Design review of a nanobody against ribonuclease VapC

The target was ribonuclease VapC from Bacteroidota: MSDERVLVDTNVLIHQINGDAAIEKLLQGKKVHISFITEVELLSFPGYTVEERAAVKAWLKEFVISDVNAGIKTIAIDLRSRYHLKLADAFVAATAAHWHIPLITQDKHFRKLKGEVELREV

The starting nanobody, numbered sequentially along its chain, was: EVQLVESGGGLVQAGGSLRLSCAASGFDVSYHYITWYRQAPGKEREWVAAITFGGSLDYADSVKGRFTISRDNSKNTVYLQMNSLKPEDTAVYYCNVLGADDDRPPFGYWGQGTQVTVSS

Modelled complex:
């Protein structure tokens, strides 16, 4: 299928798993990436049973998970400092910027980053 | 209300076949990530196979080539065809869906399971 890479934030991924047909159509055929931040956010919910956390972990294997590196940290520091981003948002945006991958998001807070990251608003 | 009901388990000789069904209600299987798991006595629940939103199939290495996951959207049912069964496939088999009830965070919904026993 398509070789296009996209990065999604946590909320977009939640809408996908909840059966949002528009999100699924948007992501179909693409190589979907997530930041390690999204992995941490989804696996750290305190209300999960052992079985639920295992199921979420298995589902996350469907995605390319980008860990932090020095380049991503450098970009995250810059973006957080200049745009006053929350830490998690800074790492998500920095991951997309570092790998030159479009960020698909519903979060209006990313709009101020149009010159830094290719945004696809949904 | 979200419900999953597994059926089709039973006793079968090694080398035999079984077809498991997971009948779903309260959500549309065509828009969800549906997974088969199994749990042998004294062991952790093990991921077996999954079907994605787009219809892509994925399998644990231990079952590749022997098991096939499929779905019939008109019956809102997911299947696990199990061929060339081995005694080590003996387990309770469960189907699972994540996020079927617009949950935040997404929660897993499980059926009660169906027993598969493979005798040598």
């Amino acid at each position: 299928m398509s070789d296009e890479r996209v990065l999604v934030d946590t909320n977009v991924l939640i809408h996908q798993i909840n059966g949002d047909a528009a999100i699924e159509k948007l992501l179909q055929g693409k190589k979907v990436h997530i930041s390690f931040i999204t992995e941490v956010e989804l696996l750290s919910f305190p209300g999960y049973t052992v079985e639920e956390r295992a199921a979420v972990k298995a589902w996350l294997k469907e995605f390319v998970i980008s860990d932090v590196n020095a380049g991503i940290k450098t970009i995250a520091i810059d973006l957080r400092s200049r745009y006053h981003l929350k830490l998690a948002d800074a790492f998500v945006a920095a991951t997309a910027a570092h790998w030159h991958i479009p960020l698909i998001t519903q979060d209006k807070h990313f709009r101020k980053l149009k010159g830094e990251v290719e945004l696809r608003e949904v | 209300e979200v419900q999953l009901v597994e059926s089709g388990g039973g006793l079968v000789q090694a080398g035999g076949s079984l077809r498991l069904s997971c009948a779903a209600s309260g959500f549309d299987v065509s828009y969800h990530y549906i997974t088969w798991y199994r749990q042998a006595p004294g062991k952790e629940r093990e991921w077996v196979a999954a079907i994605t939103f787009g219809g892509s199939l994925d399998y644990a290495d231990s079952v590749k080539g022997r098991f096939t996951i499929s779905r019939d959207n008109s019956k809102n049912t997911v299947y696990l065809q199990m061929n060339s069964l081995k005694p080590e496939d003996t387990a309770v088999y469960y189907c699972n869906v994540l996020g079927a009830d617009d949950d935040r965070p997404p929660f897993g919904y499980w059926g009660q399971g169906t027993q598969v026993t493979v005798s040598s």

All structures and binding outcomes here were predicted by computation, not measured.

The first round made the edit N96->G in the binder's CDR3, where asparagine had only grazed target A55. There was reason to expect far weaker binding, and no reliable pose emerged. So small a contact does not explain the loss; glycine may have loosened the base of the loop.

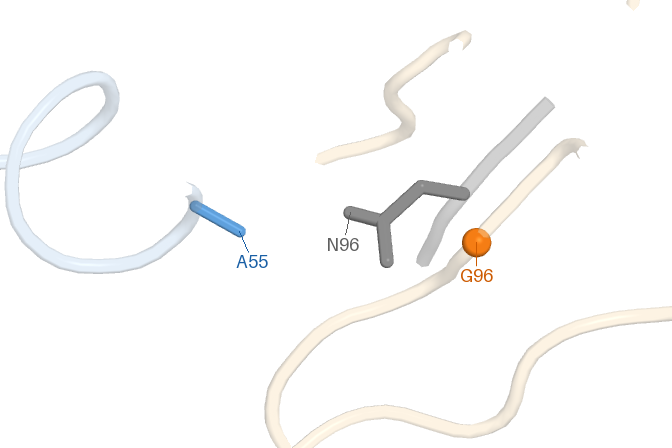
N96->G is shown near target A55, with the old side chain gray, the new residue orange and the target blue. Only one of the repeated predictions is pictured each time, with dashes for its possible hydrogen bonds; the discussion ignores those that don't recur across predictions.

Next came G54->D/P106->L. The backbone of binder G54, in CDR2, had hydrogen-bonded to target E24, while P106, in CDR3, had rested on target I17 and made a backbone hydrogen bond to Y48. With both edits, predicted engagement was far worse than for the baseline, still the starting design. No convincing pose remained, possibly because leucine could not preserve the turn made by proline, though neither edit was tested alone.

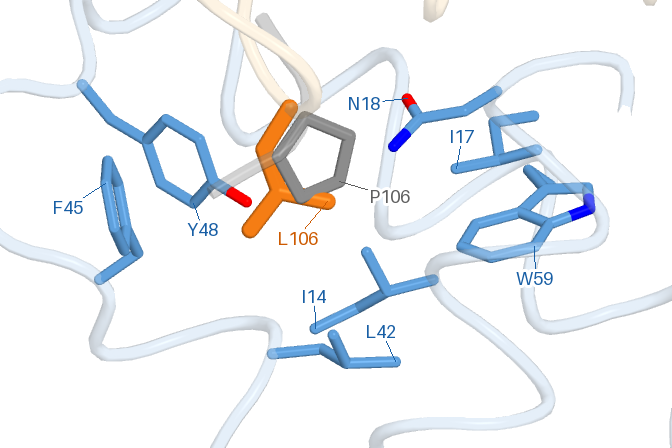
P106->L is shown with target I17, Y48 and W59.

L98->R replaced a CDR3 leucine that had nestled against target I17, A55, V56 and W59. When it was modeled, the complex was greatly destabilized. The binder could not be placed with confidence, probably because this hydrophobic patch suits a long, charged side chain poorly.

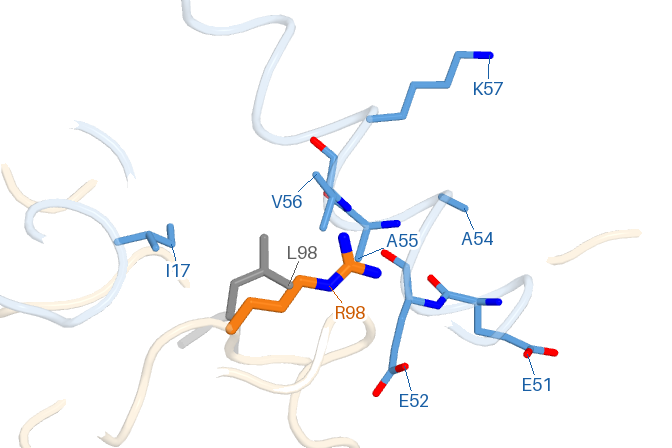
L98->R is overlaid on the earlier pose, near target I17, A55 and V56.

G54->D/F107->R changed the glycine bonded to target E24 and a CDR3 phenylalanine lying against target Y48 and E52. The prediction gave reason to expect far stronger binding, and the pair entered the baseline. Binder R107 formed a salt bridge with target E52 and a hydrogen bond to the backbone of G47. Binder G108 gained a backbone hydrogen bond to E52, and binder P106 reached target I14. Since the new aspartate sat near the like charge of E24, arginine seemed the likelier contributor, although the edits were not separated.

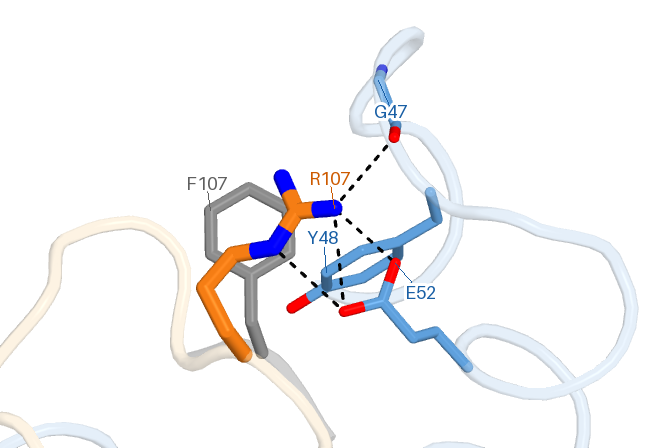
F107->R is shown with target G47, Y48 and E52.

D54->G/R107->Q removed both the aspartate near target E24 and the arginine bonded to target E52 and G47. With these in place, the model engaged the target less well than the baseline did. The new residues only brushed E24 and E52, respectively, suggesting that any relief of repulsion did not repay the lost salt bridge.

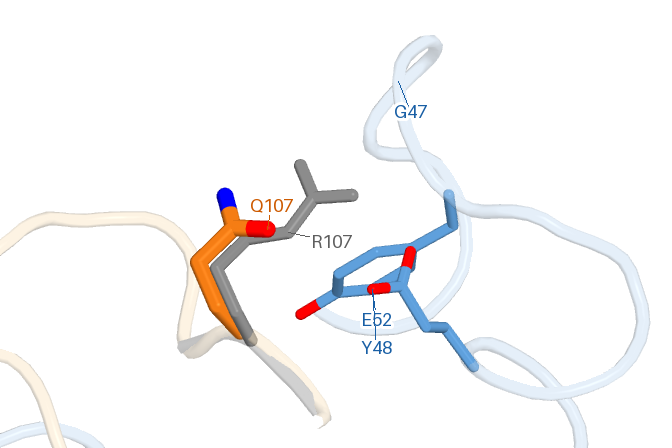
R107->Q is shown with target G47, Y48 and E52.

R104->H/R107->F replaced two CDR3 arginines, the first hydrogen-bonded to target N11 and touching I14, the second paired with E52. The modeled complex was destabilized. Neither replacement held a steady contact, and binder D102 lost its hydrogen bond to target N18. New packing by binder Y31, H32 and A100 apparently did not compensate.

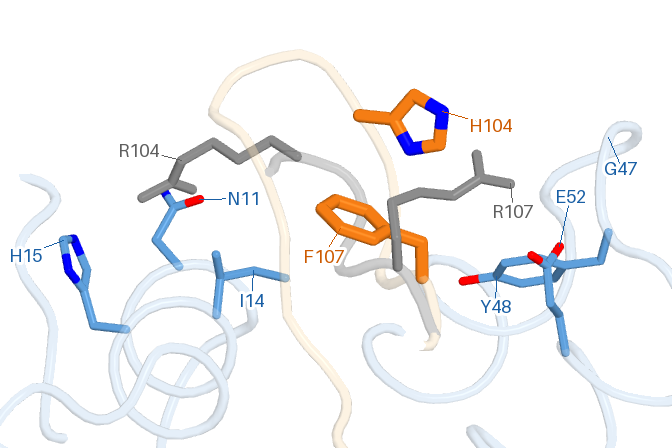
R104->H/R107->F is shown with target N11, I14, Y48 and E52.

Y33->F took the hydroxyl off a CDR1 tyrosine that lay against target I17, W59 and E62. Binding was expected to be weaker. The ring kept W59 and E62 but traded I17 for target A58, so the hydroxyl may have helped position it at this partly polar edge.

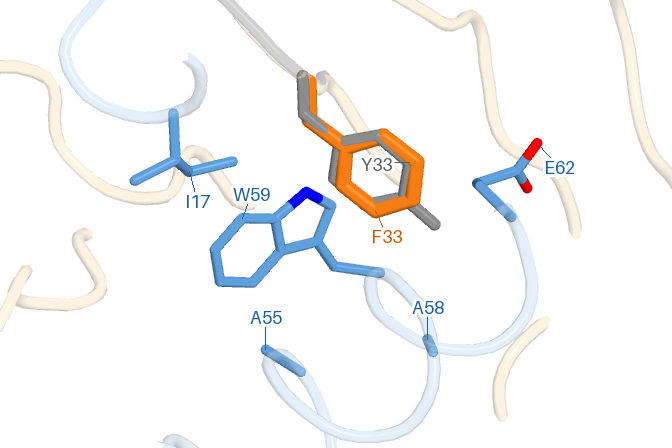
Y33->F is shown with target I17, A58, W59 and E62.

Y33->N/G99->N changed the same tyrosine and a CDR3 glycine that skimmed target I17 and N18. Predicted engagement fell far below the baseline's, with no dependable pose. Loss of aromatic packing on target W59 was a plausible cause, but either edit could have contributed.

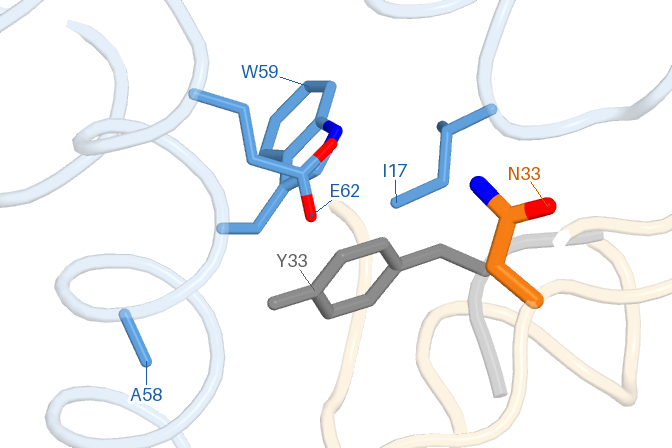
Y33->N is shown with target I17, W59 and E62.

R107->K kept the positive charge at the position bonded to target E52 and G47. In the model, the complex became less stable. Lysine scarcely reached E52, which suggested that arginine's length and forked hydrogen-bonding group mattered beyond its charge.

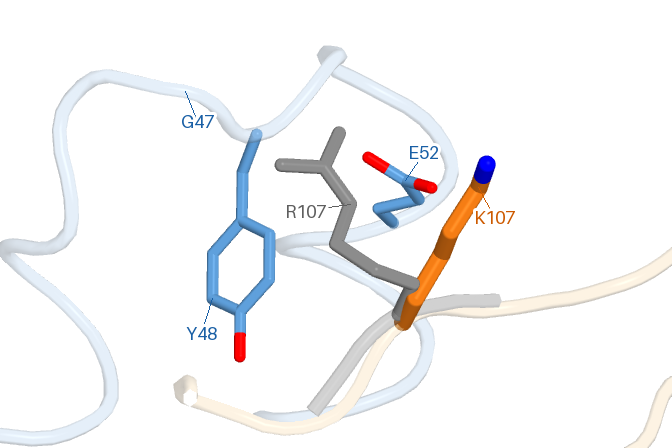
R107->K is shown with target G47, Y48 and E52.

H32->L/L98->W altered a CDR1 histidine that hydrogen-bonded to the backbone of target I17 and touched N18, along with the leucine on the hydrophobic patch. There was reason to expect much weaker binding. No credible pose was found; a lost hydrogen bond, added bulk or both may have been responsible.

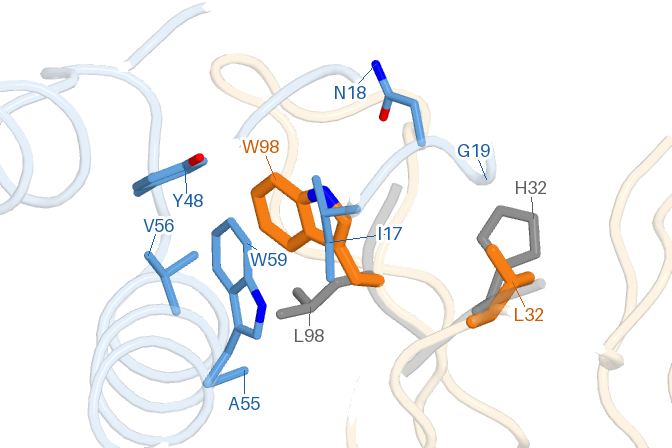
H32->L/L98->W is overlaid on the earlier pose, near target I17, N18 and W59.

P105->F replaced a CDR3 proline resting on target F45 and Y48. With it in place, the target was predicted to be engaged about as well as by the baseline, and the edit was not kept. Phenylalanine touched only F45. Binder R107 gained contact with F45 while binder P106 lost target I14, so the changes may have canceled out.

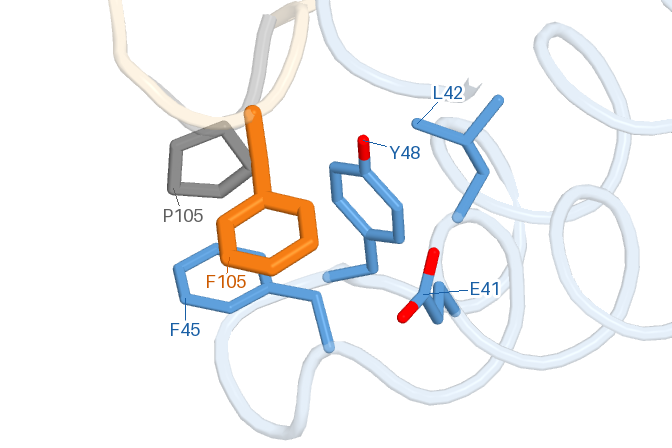
P105->F is shown with target F45 and Y48.

L98->W was then tried alone, at the leucine contacting target I17, A55, V56 and W59. The modeled complex was severely destabilized and had no reliable pose. Tryptophan thus did damage even with binder H32 intact, probably by being too large for the space.

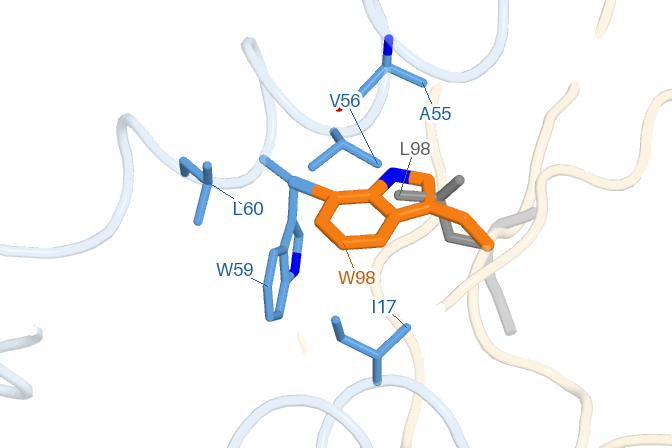
L98->W is shown with target I17, A55, V56 and W59.

P105->I returned to the proline on target F45 and Y48. Stronger binding was expected, and the edit joined the baseline. Isoleucine kept both aromatic partners, perhaps fitting them better than proline or the bulkier phenylalanine. Contacts also shifted elsewhere: binder Y33 left target I17 and hydrogen-bonded to the backbone of A58, binder H32 and A100 reached target G19 and I14, and binder D102 lost its bond to target N18.

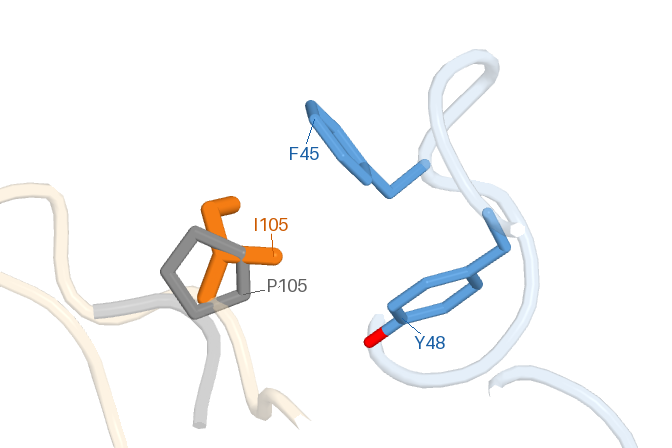
P105->I is shown with target F45 and Y48.

D58->N/L98->T neutralized a CDR2 aspartate near the like-charged target E62 and shortened the leucine on target I17, A55 and W59. Computed engagement was far worse than the baseline's. The binder took a different pose, with its N58 on target A22 and its T98 against target N11, I14 and H15, hydrogen-bonding to the last. Losing the hydrophobic anchor seemed the likelier cause, though neither edit was isolated.

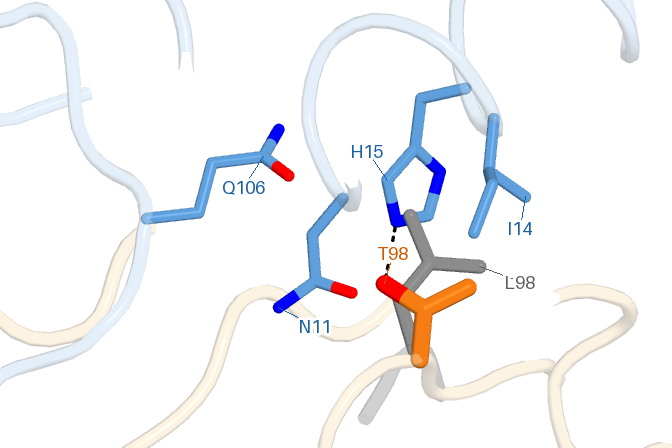
L98->T is shown near target N11, I14 and H15, with the old binder overlaid on the new pose.

R107->K was repeated on the newer baseline, where arginine still formed its salt bridge with target E52. When modeled, it destabilized the complex. Lysine made no lasting contact and binder G108 lost its backbone bond to E52, so arginine probably also helped hold the neighboring backbone in place.

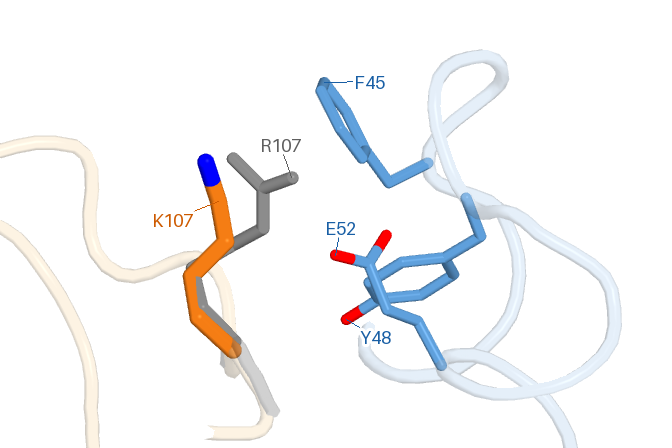
R107->K is shown with target F45, Y48 and E52.

G99->Q added a side chain where glycine had lightly touched target I17 and N18. There was reason to expect stronger binding, and the edit was carried forward. Glutamine touched the same pair just as lightly, so its own contacts did not explain the gain. The effect may have been indirect: binder F53 gained packing on target L27 and V32, and binder W47 on target A58, although binder Y33 lost its hydrogen bond there.

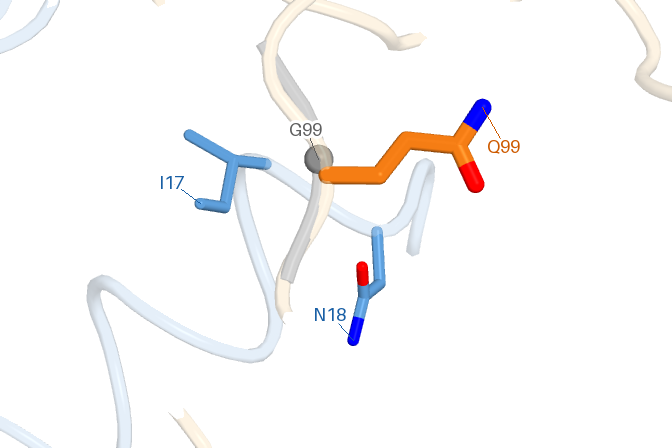
G99->Q is shown with target I17 and N18.

L98->S put a small polar residue in place of the leucine against target I17, A55, V56 and W59. Predicted engagement was far poorer than the baseline's, and no trustworthy pose remained. Serine presumably left the hydrophobic patch uncovered.

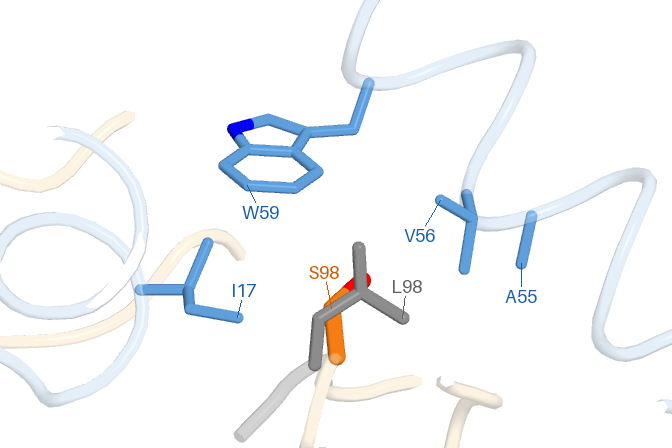
L98->S is overlaid on the earlier pose, near target I17, A55, V56 and W59.

The best design overall carried G54->D/G99->Q/P105->I/F107->R, had a confidently modeled interface, and was predicted to bind far better than the start: EVQLVESGGGLVQAGGSLRLSCAASGFDVSYHYITWYRQAPGKEREWVAAITFDGSLDYADSVKGRFTISRDNSKNTVYLQMNSLKPEDTAVYYCNVLQADDDRIPRGYWGQGTQVTVSS

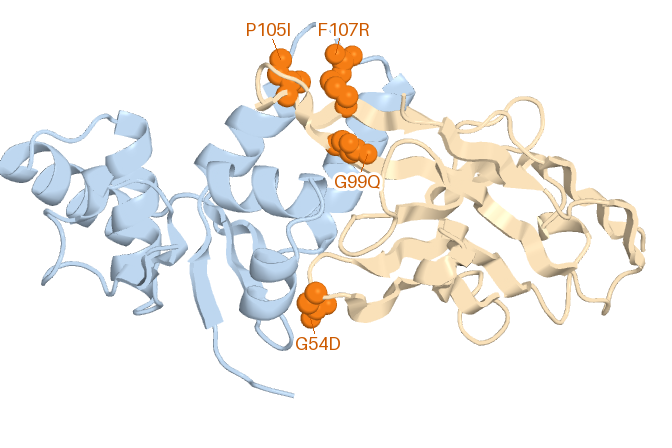
The final complex is shown with the target pale blue, the binder pale orange and the side chains that differ from the start as orange spheres.

Taken together, the predictions favored a hydrophobic center with specific polar contacts around it. Binder position 98 needed leucine against target I17, A55, V56 and W59; every design with a charged, bulky or small polar replacement fared far worse. Binder position 107 favored arginine paired with target E52, which lysine could not reproduce. Isoleucine was preferred at binder 105, against target F45 and Y48, and tyrosine at binder 33, against target W59 and E62. Glutamine helped at binder 99, apparently indirectly. Binder D54 ended up touching target Q28 and bonding to the backbone of G29, but its own value was never established.

The predictions also argued against glycine at binder 96. More tentatively, because these residues changed only alongside other edits, they favored keeping binder H32, R104 and P106, which hydrogen-bonded to target I17, N11 and Y48, respectively.